Interviewer: A proline, the second of an adjacent pair, marks a loop in the site on our target, an HTH hxlR-type domain-containing protein from the pseudomallei group. The target sequence is: MRPKRFDSKSGCSVEVTLSVIGGLWKPVILFHLLKEKKRFMELTRLMPNTTQRMLTLQLRELEADGIVARHVYPQVPPKVEYELTPFGKTLAPVLISLREWGDAYRTHQLGAGSASSAEPARGAASCDAPARPRSRAAGAMKAA

The starting design, an 80-residue minibinder, is: MSEEEIKKKLRELLKKMKDPEDLSEEEYEEYKKIYKKVIKLLEKLEDEDYGNGKMVELLTKEEFLVAYKILKEYVKEKLQ

Predicted structure:
């Protein structure tokens, strides 16, 4: 059973945001949808660390909250696609900031004396599509 | 399996494909099994990959009933 949402009149706005997009999976799903609508199976391939059951549950919650639109084409075989609603697209700066902070945190961890290895742990996939990787993150440490 | 054997099995399944307006939970699971059997036979008949009908698990019951009716009509056209 899904927990009740926070009362928007009495809740902290950060808590409202987390009630909608919180968790390990929802922000990652939404980040992948920033570029374009995606079929369900595309999302499973982009997110191999979750199960199809979990992905389905997350997408249904995002749809119920008005963040994701779900399109069902009842052809043979059925096609199910997802995209951000117009309101869901307003999350773009938030999602980009989450990615950027995560990248900065990764760099901080490496500089904080990760043991002898400098390699990324376990080849974890970036949120980005595999085509072009990261830009240079060199400026993150300048804000004294 | 020959094309004629596949079509014979599809005709038998088609007779079992009723047109419900609503389904109990037990009926819903049974109808999904019929749907998947039909898809597997169509894959063989058409030499196509329809994912063994697994996509039906993503549908709501209401959406499934629409997809089920569309599959039934599709099979009728293939067998005429």
């Amino acid at each position: 059973m899904r927990p009740k949402r926070f009362d928007s009149k009495s809740g902290c706005s950060v808590e409202v945001t987390l009630s909608v997009i919180g968790g390990l999976w929802k922000p990652v799903i939404l980040f992948h949808l920033l570029k374009e609508k995606k079929r369900f199976m595309e999302l499973t391939r982009l997110m191999p660390n979750t199960t199809q059951r979990m992905l389905t549950l997350q997408l249904r919650e995002l749809e119920a909250d008005g963040i994701v639109a779900r399109h069902v084409y009842p052809q043979v075989p059925p096609k199910v696609e997802y995209e951000l609603t117009p309101f869901g697209k307003t999350l773009a700066p938030v999602l980009i900031s989450l990615r950027e902070w995560g990248d900065a945190y990764r760099t901080h961890q490496l500089g904080a004396g990760s043991a002898s290895s400098a390699e990324p742990a376990r080849g974890a996939a970036s949120c980005d599509a595999p085509a072009r990787p990261r830009s240079r993150a060199a400026g993150a440490m300048k804000a004294a | 399996m020959s094309e004629e054997e596949i079509k014979k099995k599809l005709r038998e399944l088609l007779k079992k494909m009723k047109d419900p307006e609503d389904l109990s939970e037990e009926e819903y699971e049974e109808y999904k099994k019929i749907y998947k059997k039909v898809i597997k036979l169509l894959e063989k008949l058409e030499d196509e990959d329809y994912g063994n009908g697994k996509m039906v698990e993503l549908l709501t019951k209401e959406e499934f009933l629409v997809a089920y009716k569309i599959l039934k009509e599709y099979v009728k056209e293939k067998l005429q």

What does it touch?

Designer: Mainly the target's Pro74 to Pro78 loop, the flanking strands, and helical Phe40 and Met41. All structures and binding effects here are computed, not measured. Substitutions are always in the binder, and the partners we name for them are the target's.

Interviewer: Take L42V+L59A+V66F. Leu42 has no stable partner, Leu59 rests on target Pro78, and Val66 on Pro74.

Designer: This variant is predicted to weaken binding sharply, leaving no reliable complex. A smaller residue at one proline and a bulkier one at another may spoil the fit.

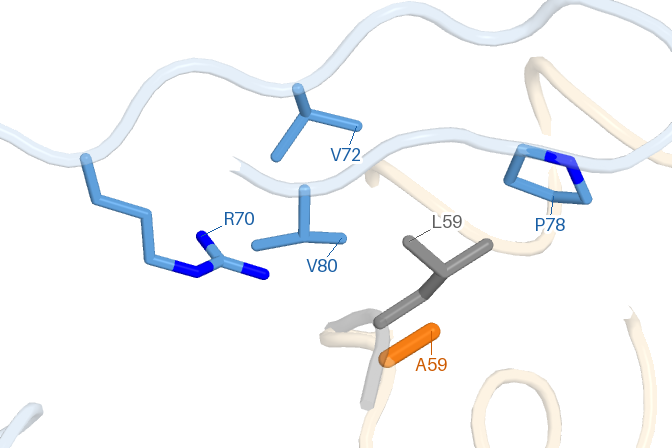
L59A (old side chain gray, new orange, target residues blue) is overlaid on the earlier pose near target Val72 and Pro78. Each close-up shows one of several predicted models, with close polar atoms joined by dashes; the discussion ignores those that don't recur across predictions.

Interviewer: What about L58M+L59Y+I70F? Leu58, in helix 3, meets target Phe40 and Val80, with a backbone hydrogen bond to Arg70. Leu59 covers Pro78, and Ile70 covers Pro74.

Designer: Binding is predicted to weaken greatly, and docking becomes uncertain. The aromatic rings may be too large for those spots.

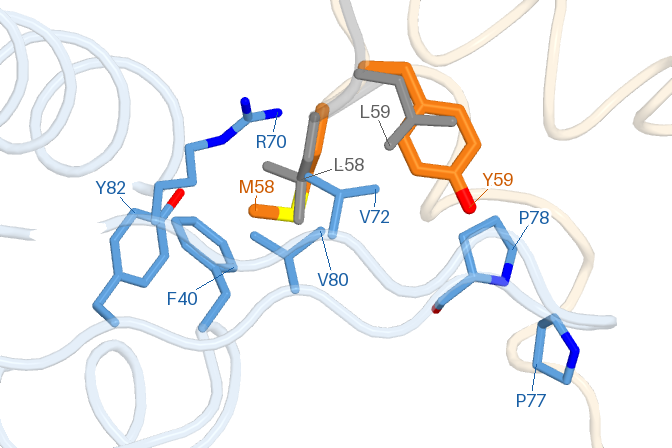
L58M+L59Y is overlaid on the earlier pose beside target Phe40, Pro78 and Val80.

Interviewer: M55S+L58N+V66E alters Met55, which lies against target Met41 and Val80, along with Leu58 and Val66.

Designer: It is predicted to weaken binding severely, with no dependable pose. Hydrophobic packing is presumably lost without suitable polar bonds replacing it.

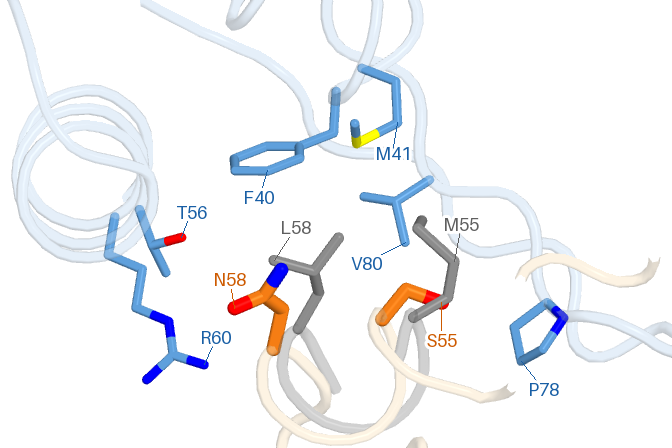
M55S+L58N is placed on the earlier pose near target Phe40, Met41 and Val80.

Interviewer: And Y35A+L42M+L59Y? Tyr35 grazes target Gln75 and Pro78, Leu42 is free, and Leu59 sits on Pro78.

Designer: That is predicted to weaken binding greatly, and no convincing complex forms. Losing Leu59 is a recurring suspect, though never the only change.

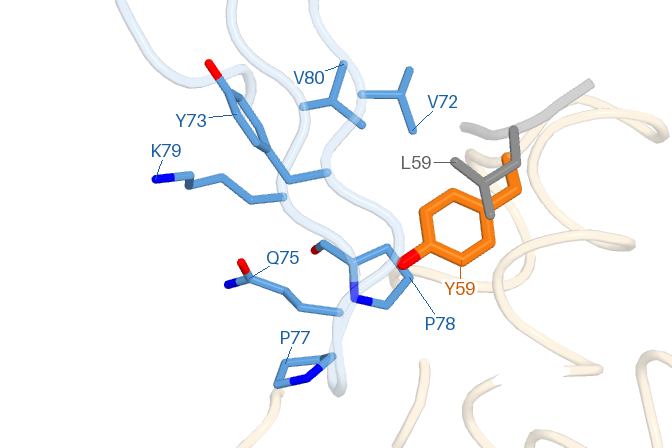
L59Y is overlaid on the earlier pose by target Val72 and Pro78.

Interviewer: K54S+M55D+L58E changes Lys54, which has no lasting contact, and the Met55 and Leu58 that flank target Val80.

Designer: This is predicted to strengthen binding and becomes the baseline. Asp55 forms a salt bridge with target Arg39, touches Lys79 and hydrogen-bonds to Val80's backbone. Glu58 retains leucine's contacts, pairs with Arg60, and hydrogen-bonds to Thr56 and Tyr82. Ser54 stays free, while binder Tyr35 settles onto Pro78. The acids probably complement the arginines bordering this hydrophobic patch.

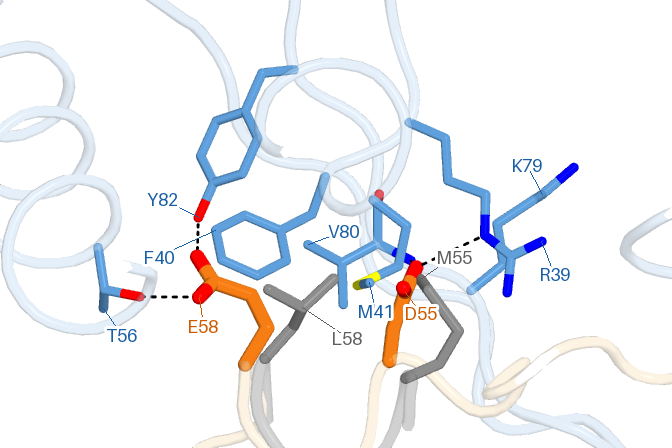
M55D+L58E appears with target Arg39, Thr56, Val80 and Tyr82, the old binder overlaid on the new pose.

Interviewer: From there, S54D+E63L+L71F? Ser54 is unengaged, Glu63 bridges to target Arg70 and touches Val72, and Leu71 meets Val76.

Designer: Binding is predicted to weaken drastically, without a trustworthy pose. Leucine cannot make the salt bridge, which may contribute.

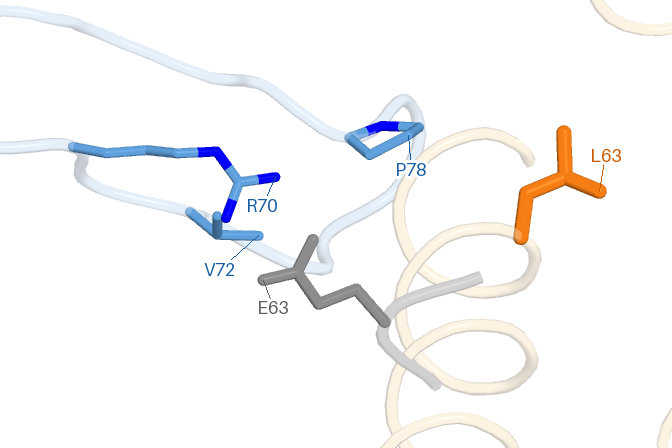
E63L is placed on the earlier pose near target Arg70 and Val72.

Interviewer: Consider D49E+Y50W+E63Q. Asp49 brushes target Ser135, Tyr50 lies on Pro77, and Glu63 pairs with Arg70.

Designer: It is predicted to weaken binding heavily, and placement is unreliable. Glutamine keeps glutamate's size but loses its charge; tryptophan might also crowd the loop.

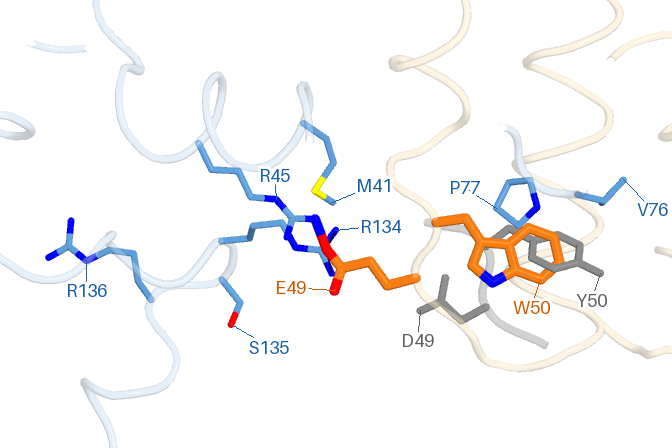
D49E+Y50W is shown with target Pro77, Ser135 and Arg136.

Interviewer: E58L+L59V+E63Q replaces the binder's partners for target Arg60, Pro78 and Arg70.

Designer: The combination is predicted to weaken binding greatly, with no credible pose. Leu58 docks in the starting design, so suspicion falls more on the shortened residue 59 and neutralized residue 63.

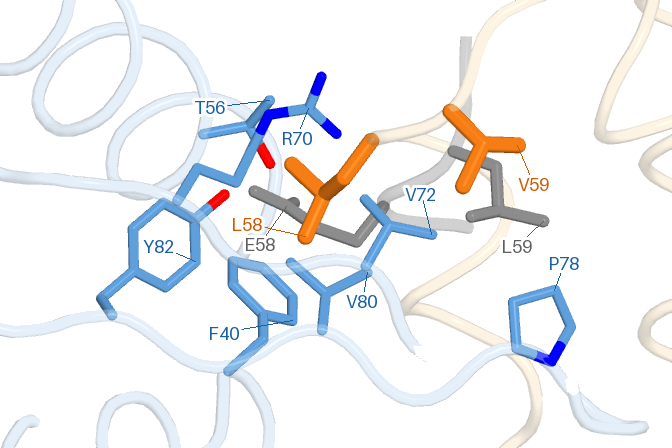
E58L+L59V is shown with target Phe40, Pro78 and Val80.

Interviewer: How does G51D+N52E+E58I fare? Loop residues Gly51 and Asn52 have no regular partners, while Glu58 bonds to target Thr56, Arg60 and Tyr82.

Designer: It is predicted to strengthen binding, giving a new baseline. Ile58 loses those bonds but keeps Phe40, Val80 and the backbone bond to Arg70. Asp51 gains a salt bridge to Arg134 in the target's tail, and Glu52 stays free. The added loop charge may offset the loss, so isoleucine cannot simply take the credit.

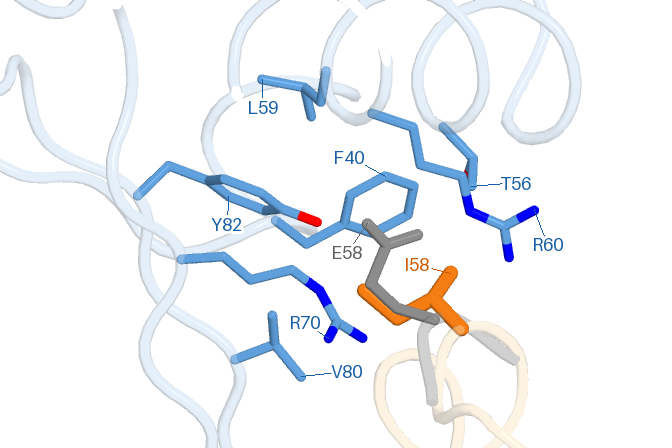
E58I is shown among target Phe40, Thr56, Arg60 and Val80.

Interviewer: In V56T+E63D+I70G, Val56 skims target Pro78, Glu63 reaches Arg70, and Ile70 covers Pro74.

Designer: Binding is predicted to weaken substantially, with no settled pose. Aspartate may fall short of the arginine, and glycine removes packing and can destabilize a helix.

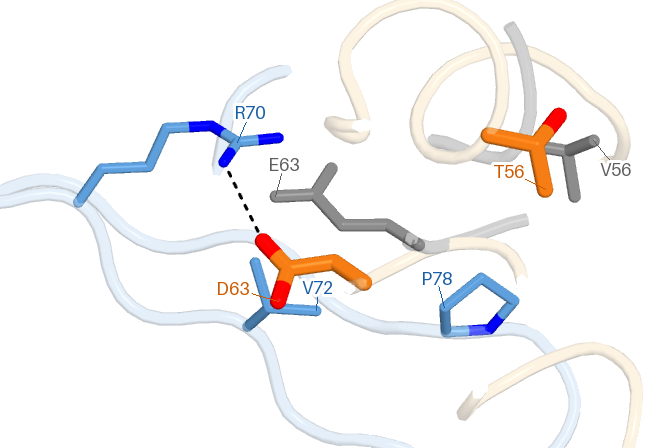
V56T+E63D is shown near target Arg70, Val72 and Pro78.

Interviewer: What of Y50K+D55E+L71Y? Tyr50 contacts target Pro77, Asp55 engages Arg39, Lys79 and Val80, and Leu71 touches Val76.

Designer: That is predicted to weaken binding considerably. Yet Lys50 and Tyr71 keep their partners, and Glu55 keeps the salt bridge, trading packing on Lys79 and Val80 for Phe40 and Met41. These contacts don't readily explain the drop.

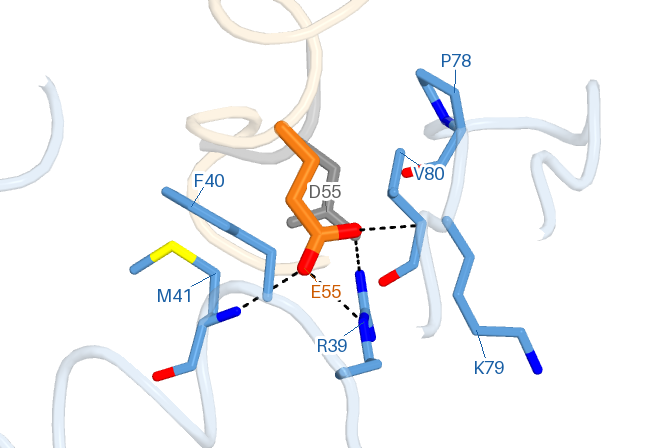
D55E is shown with target Arg39, Met41, Lys79 and Val80.

Interviewer: Then D49W+E52A+V56P. Asp49 now pairs with target Arg136, Glu52 is free, and Val56 grazes Pro78.

Designer: It is predicted to weaken binding greatly, and the binder shifts. Trp49 lands on target Val76 and Pro77, while binder Tyr35, Ile39 and Tyr50 lose their proline contacts. Ala52 brushes Met41, and Pro56 has no partner. Tryptophan may displace its neighbors, or proline may distort helix 3.

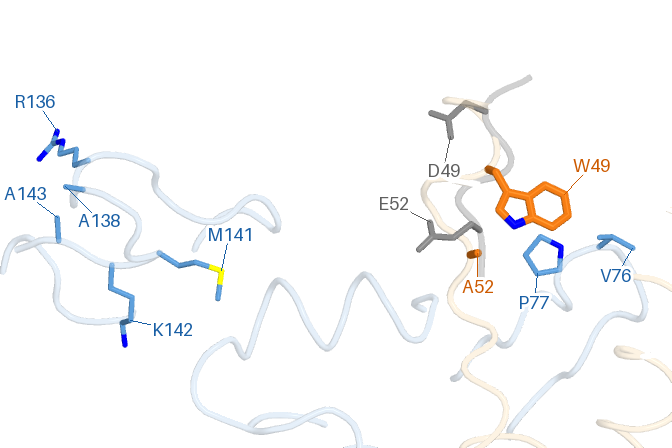
D49W+E52A is shown with target Val76, Pro77 and Arg136.

Interviewer: And L42W+D55Q+V56L? Leu42 and Val56 lightly touch target Val76 and Pro78, respectively, and Asp55 pairs with Arg39.

Designer: This is predicted to weaken binding. Trp42 and Gln55 make no lasting contacts, and Leu56 only skims Pro78. Losing aspartate's salt bridge and hydrogen bond is the likeliest cause.

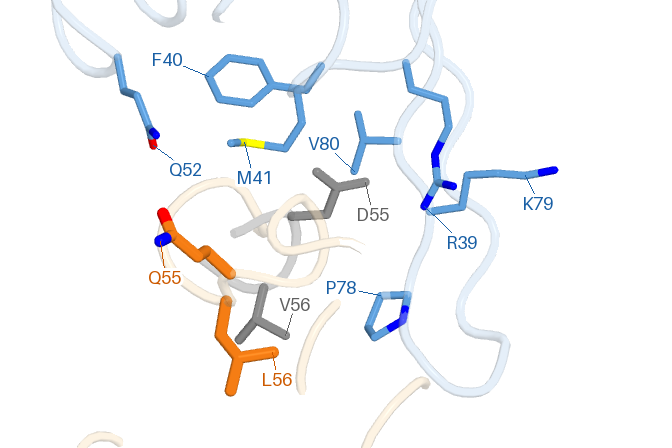
D55Q+V56L is shown near target Arg39, Pro78 and Val80.

Interviewer: I39L+V56L+I58E changes Ile39 on target Pro77, Val56 at the edge of Pro78, and Ile58 on Phe40 and Val80.

Designer: Binding is predicted to strengthen, and this becomes the baseline. Leu39 keeps Pro77, Leu56 now lies firmly against Pro78, and Glu58 regains its bonds to Thr56, Arg60 and Tyr82. Closer packing and restored polar bonds may both help.

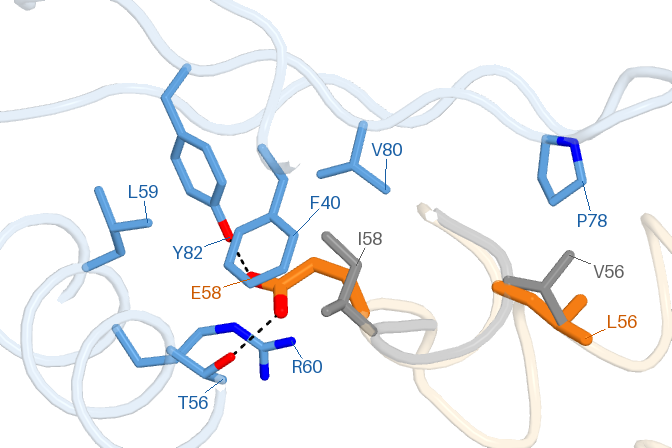
V56L+I58E is shown with target Thr56, Arg60, Pro78 and Tyr82.

Interviewer: What happens with Y35R+D55E+A67W? Tyr35 rests on target Pro78, Ala67 on Pro74, and Asp55 bonds to Arg39 and the backbones of Met41 and Val80.

Designer: It is predicted to weaken binding sharply, in a shifted pose. Glu55 keeps those bonds, but Arg35 has no partner. Trp67 spreads across Pro74, Gln75 and Pro78, while binder Leu39 and Val66 lose their prolines. Its bulk may pry the surfaces apart.

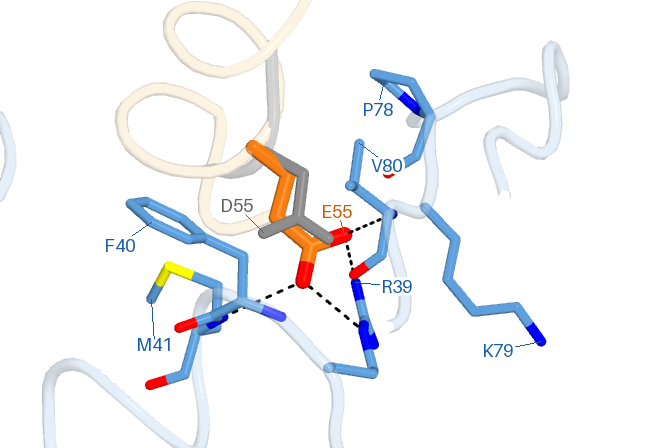
D55E is shown beside target Arg39, Met41 and Val80.

Interviewer: For Y35W+S54D+Y74F, Tyr35 touches target Pro78, Ser54 brushes Arg39 and Met41, and Tyr74 meets Val76.

Designer: These are predicted to weaken binding. Both new rings keep their partners and Asp54 reaches Pro77, but binder Leu56 loses its packing on Pro78, perhaps a poor exchange.

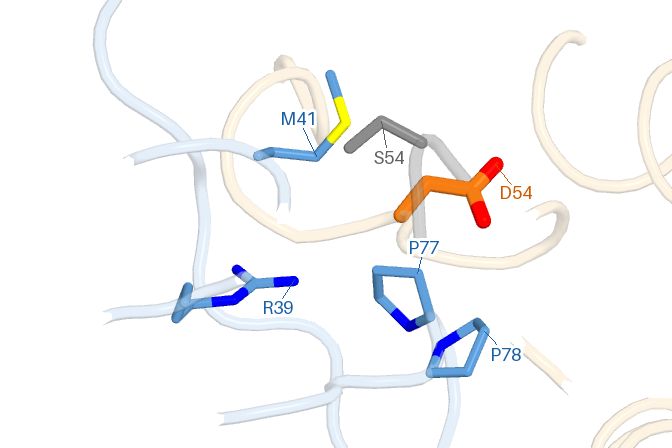
S54D is shown near target Arg39, Met41 and Pro77.

Interviewer: How about L39E+D55P+E58L? Leu39 covers target Pro77, while Asp55 and Glu58 pair with Arg39 and Arg60.

Designer: The variant is predicted to weaken binding severely, leaving no reliable complex. It removes those salt bridges and puts charge at a hydrophobic contact; either could be responsible.

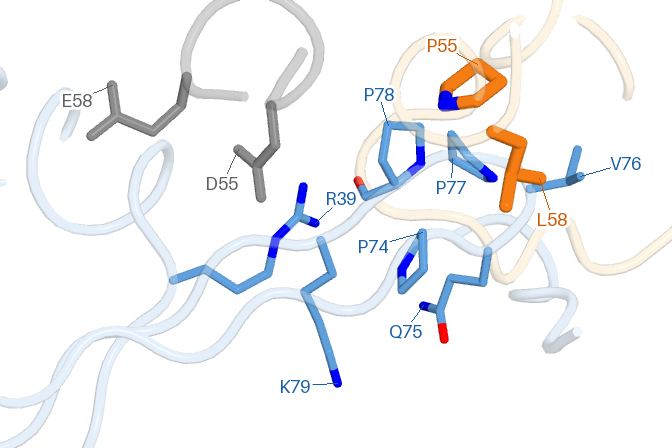
D55P+E58L is overlaid on the earlier pose with target Arg39, Pro78 and Lys79.

Interviewer: And D51N+D55P+E63K? Asp51 no longer has a stable partner, Asp55 pairs with target Arg39, and Glu63 with Arg70.

Designer: Binding is predicted to weaken greatly, with no dependable docking. Proline cannot replace aspartate's bonds, and lysine probably repels Arg70.

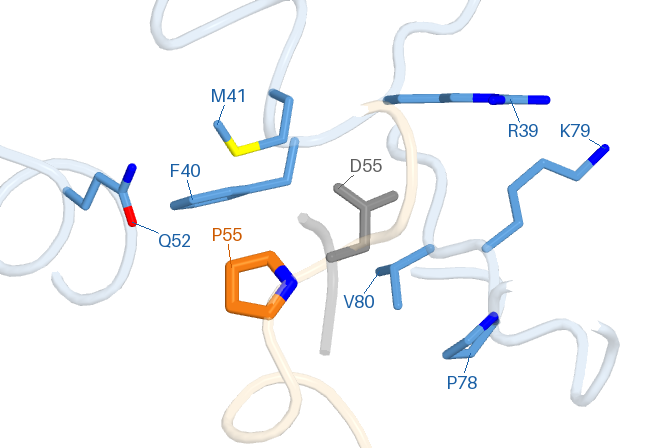
D55P is shown with target Arg39, Met41 and Val80.

Interviewer: Which design comes out best?

Designer: The baseline carrying I39L+G51D+N52E+K54S+M55D+V56L+L58E, predicted to bind far more strongly than the start through a confidently modelled interface. Its sequence is: MSEEEIKKKLRELLKKMKDPEDLSEEEYEEYKKIYKKVLKLLEKLEDEDYDEGSDLEELTKEEFLVAYKILKEYVKEKLQ

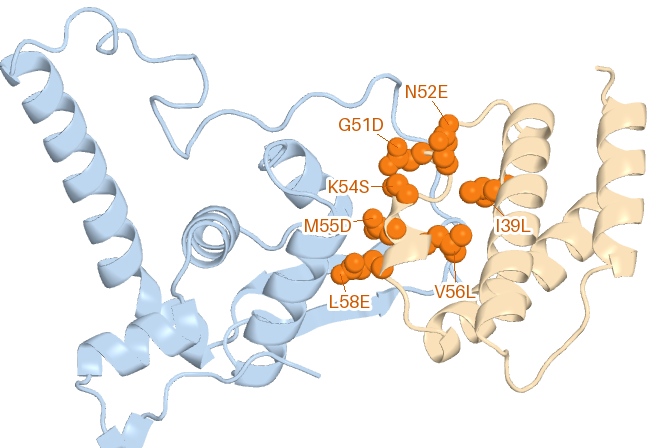
The final complex shows the target in pale blue and the binder in pale orange, with changed side chains as orange spheres.

Interviewer: So what does this target want?

Designer: The predictions favor hydrophobic cover for its proline-rich loop: binder Tyr35, Leu56 and Leu59 on target Pro78; Leu39 and Tyr50 on Pro77; Val66, Ala67 and Ile70 on Pro74; and Leu71 and Tyr74 on Val76. Alongside, they favor acids facing arginines: binder Asp55 for target Arg39, Glu58 for Arg60 and Glu63 for Arg70. Position 58 also accepts isoleucine, which keeps the packing on Phe40 and Val80.

They disfavor replacing Asp55, Leu59 or Glu63, even conservatively, crowding the target loop with bigger rings, and putting proline into helix 3. Since substitutions always come in groups, each individual preference remains an inference.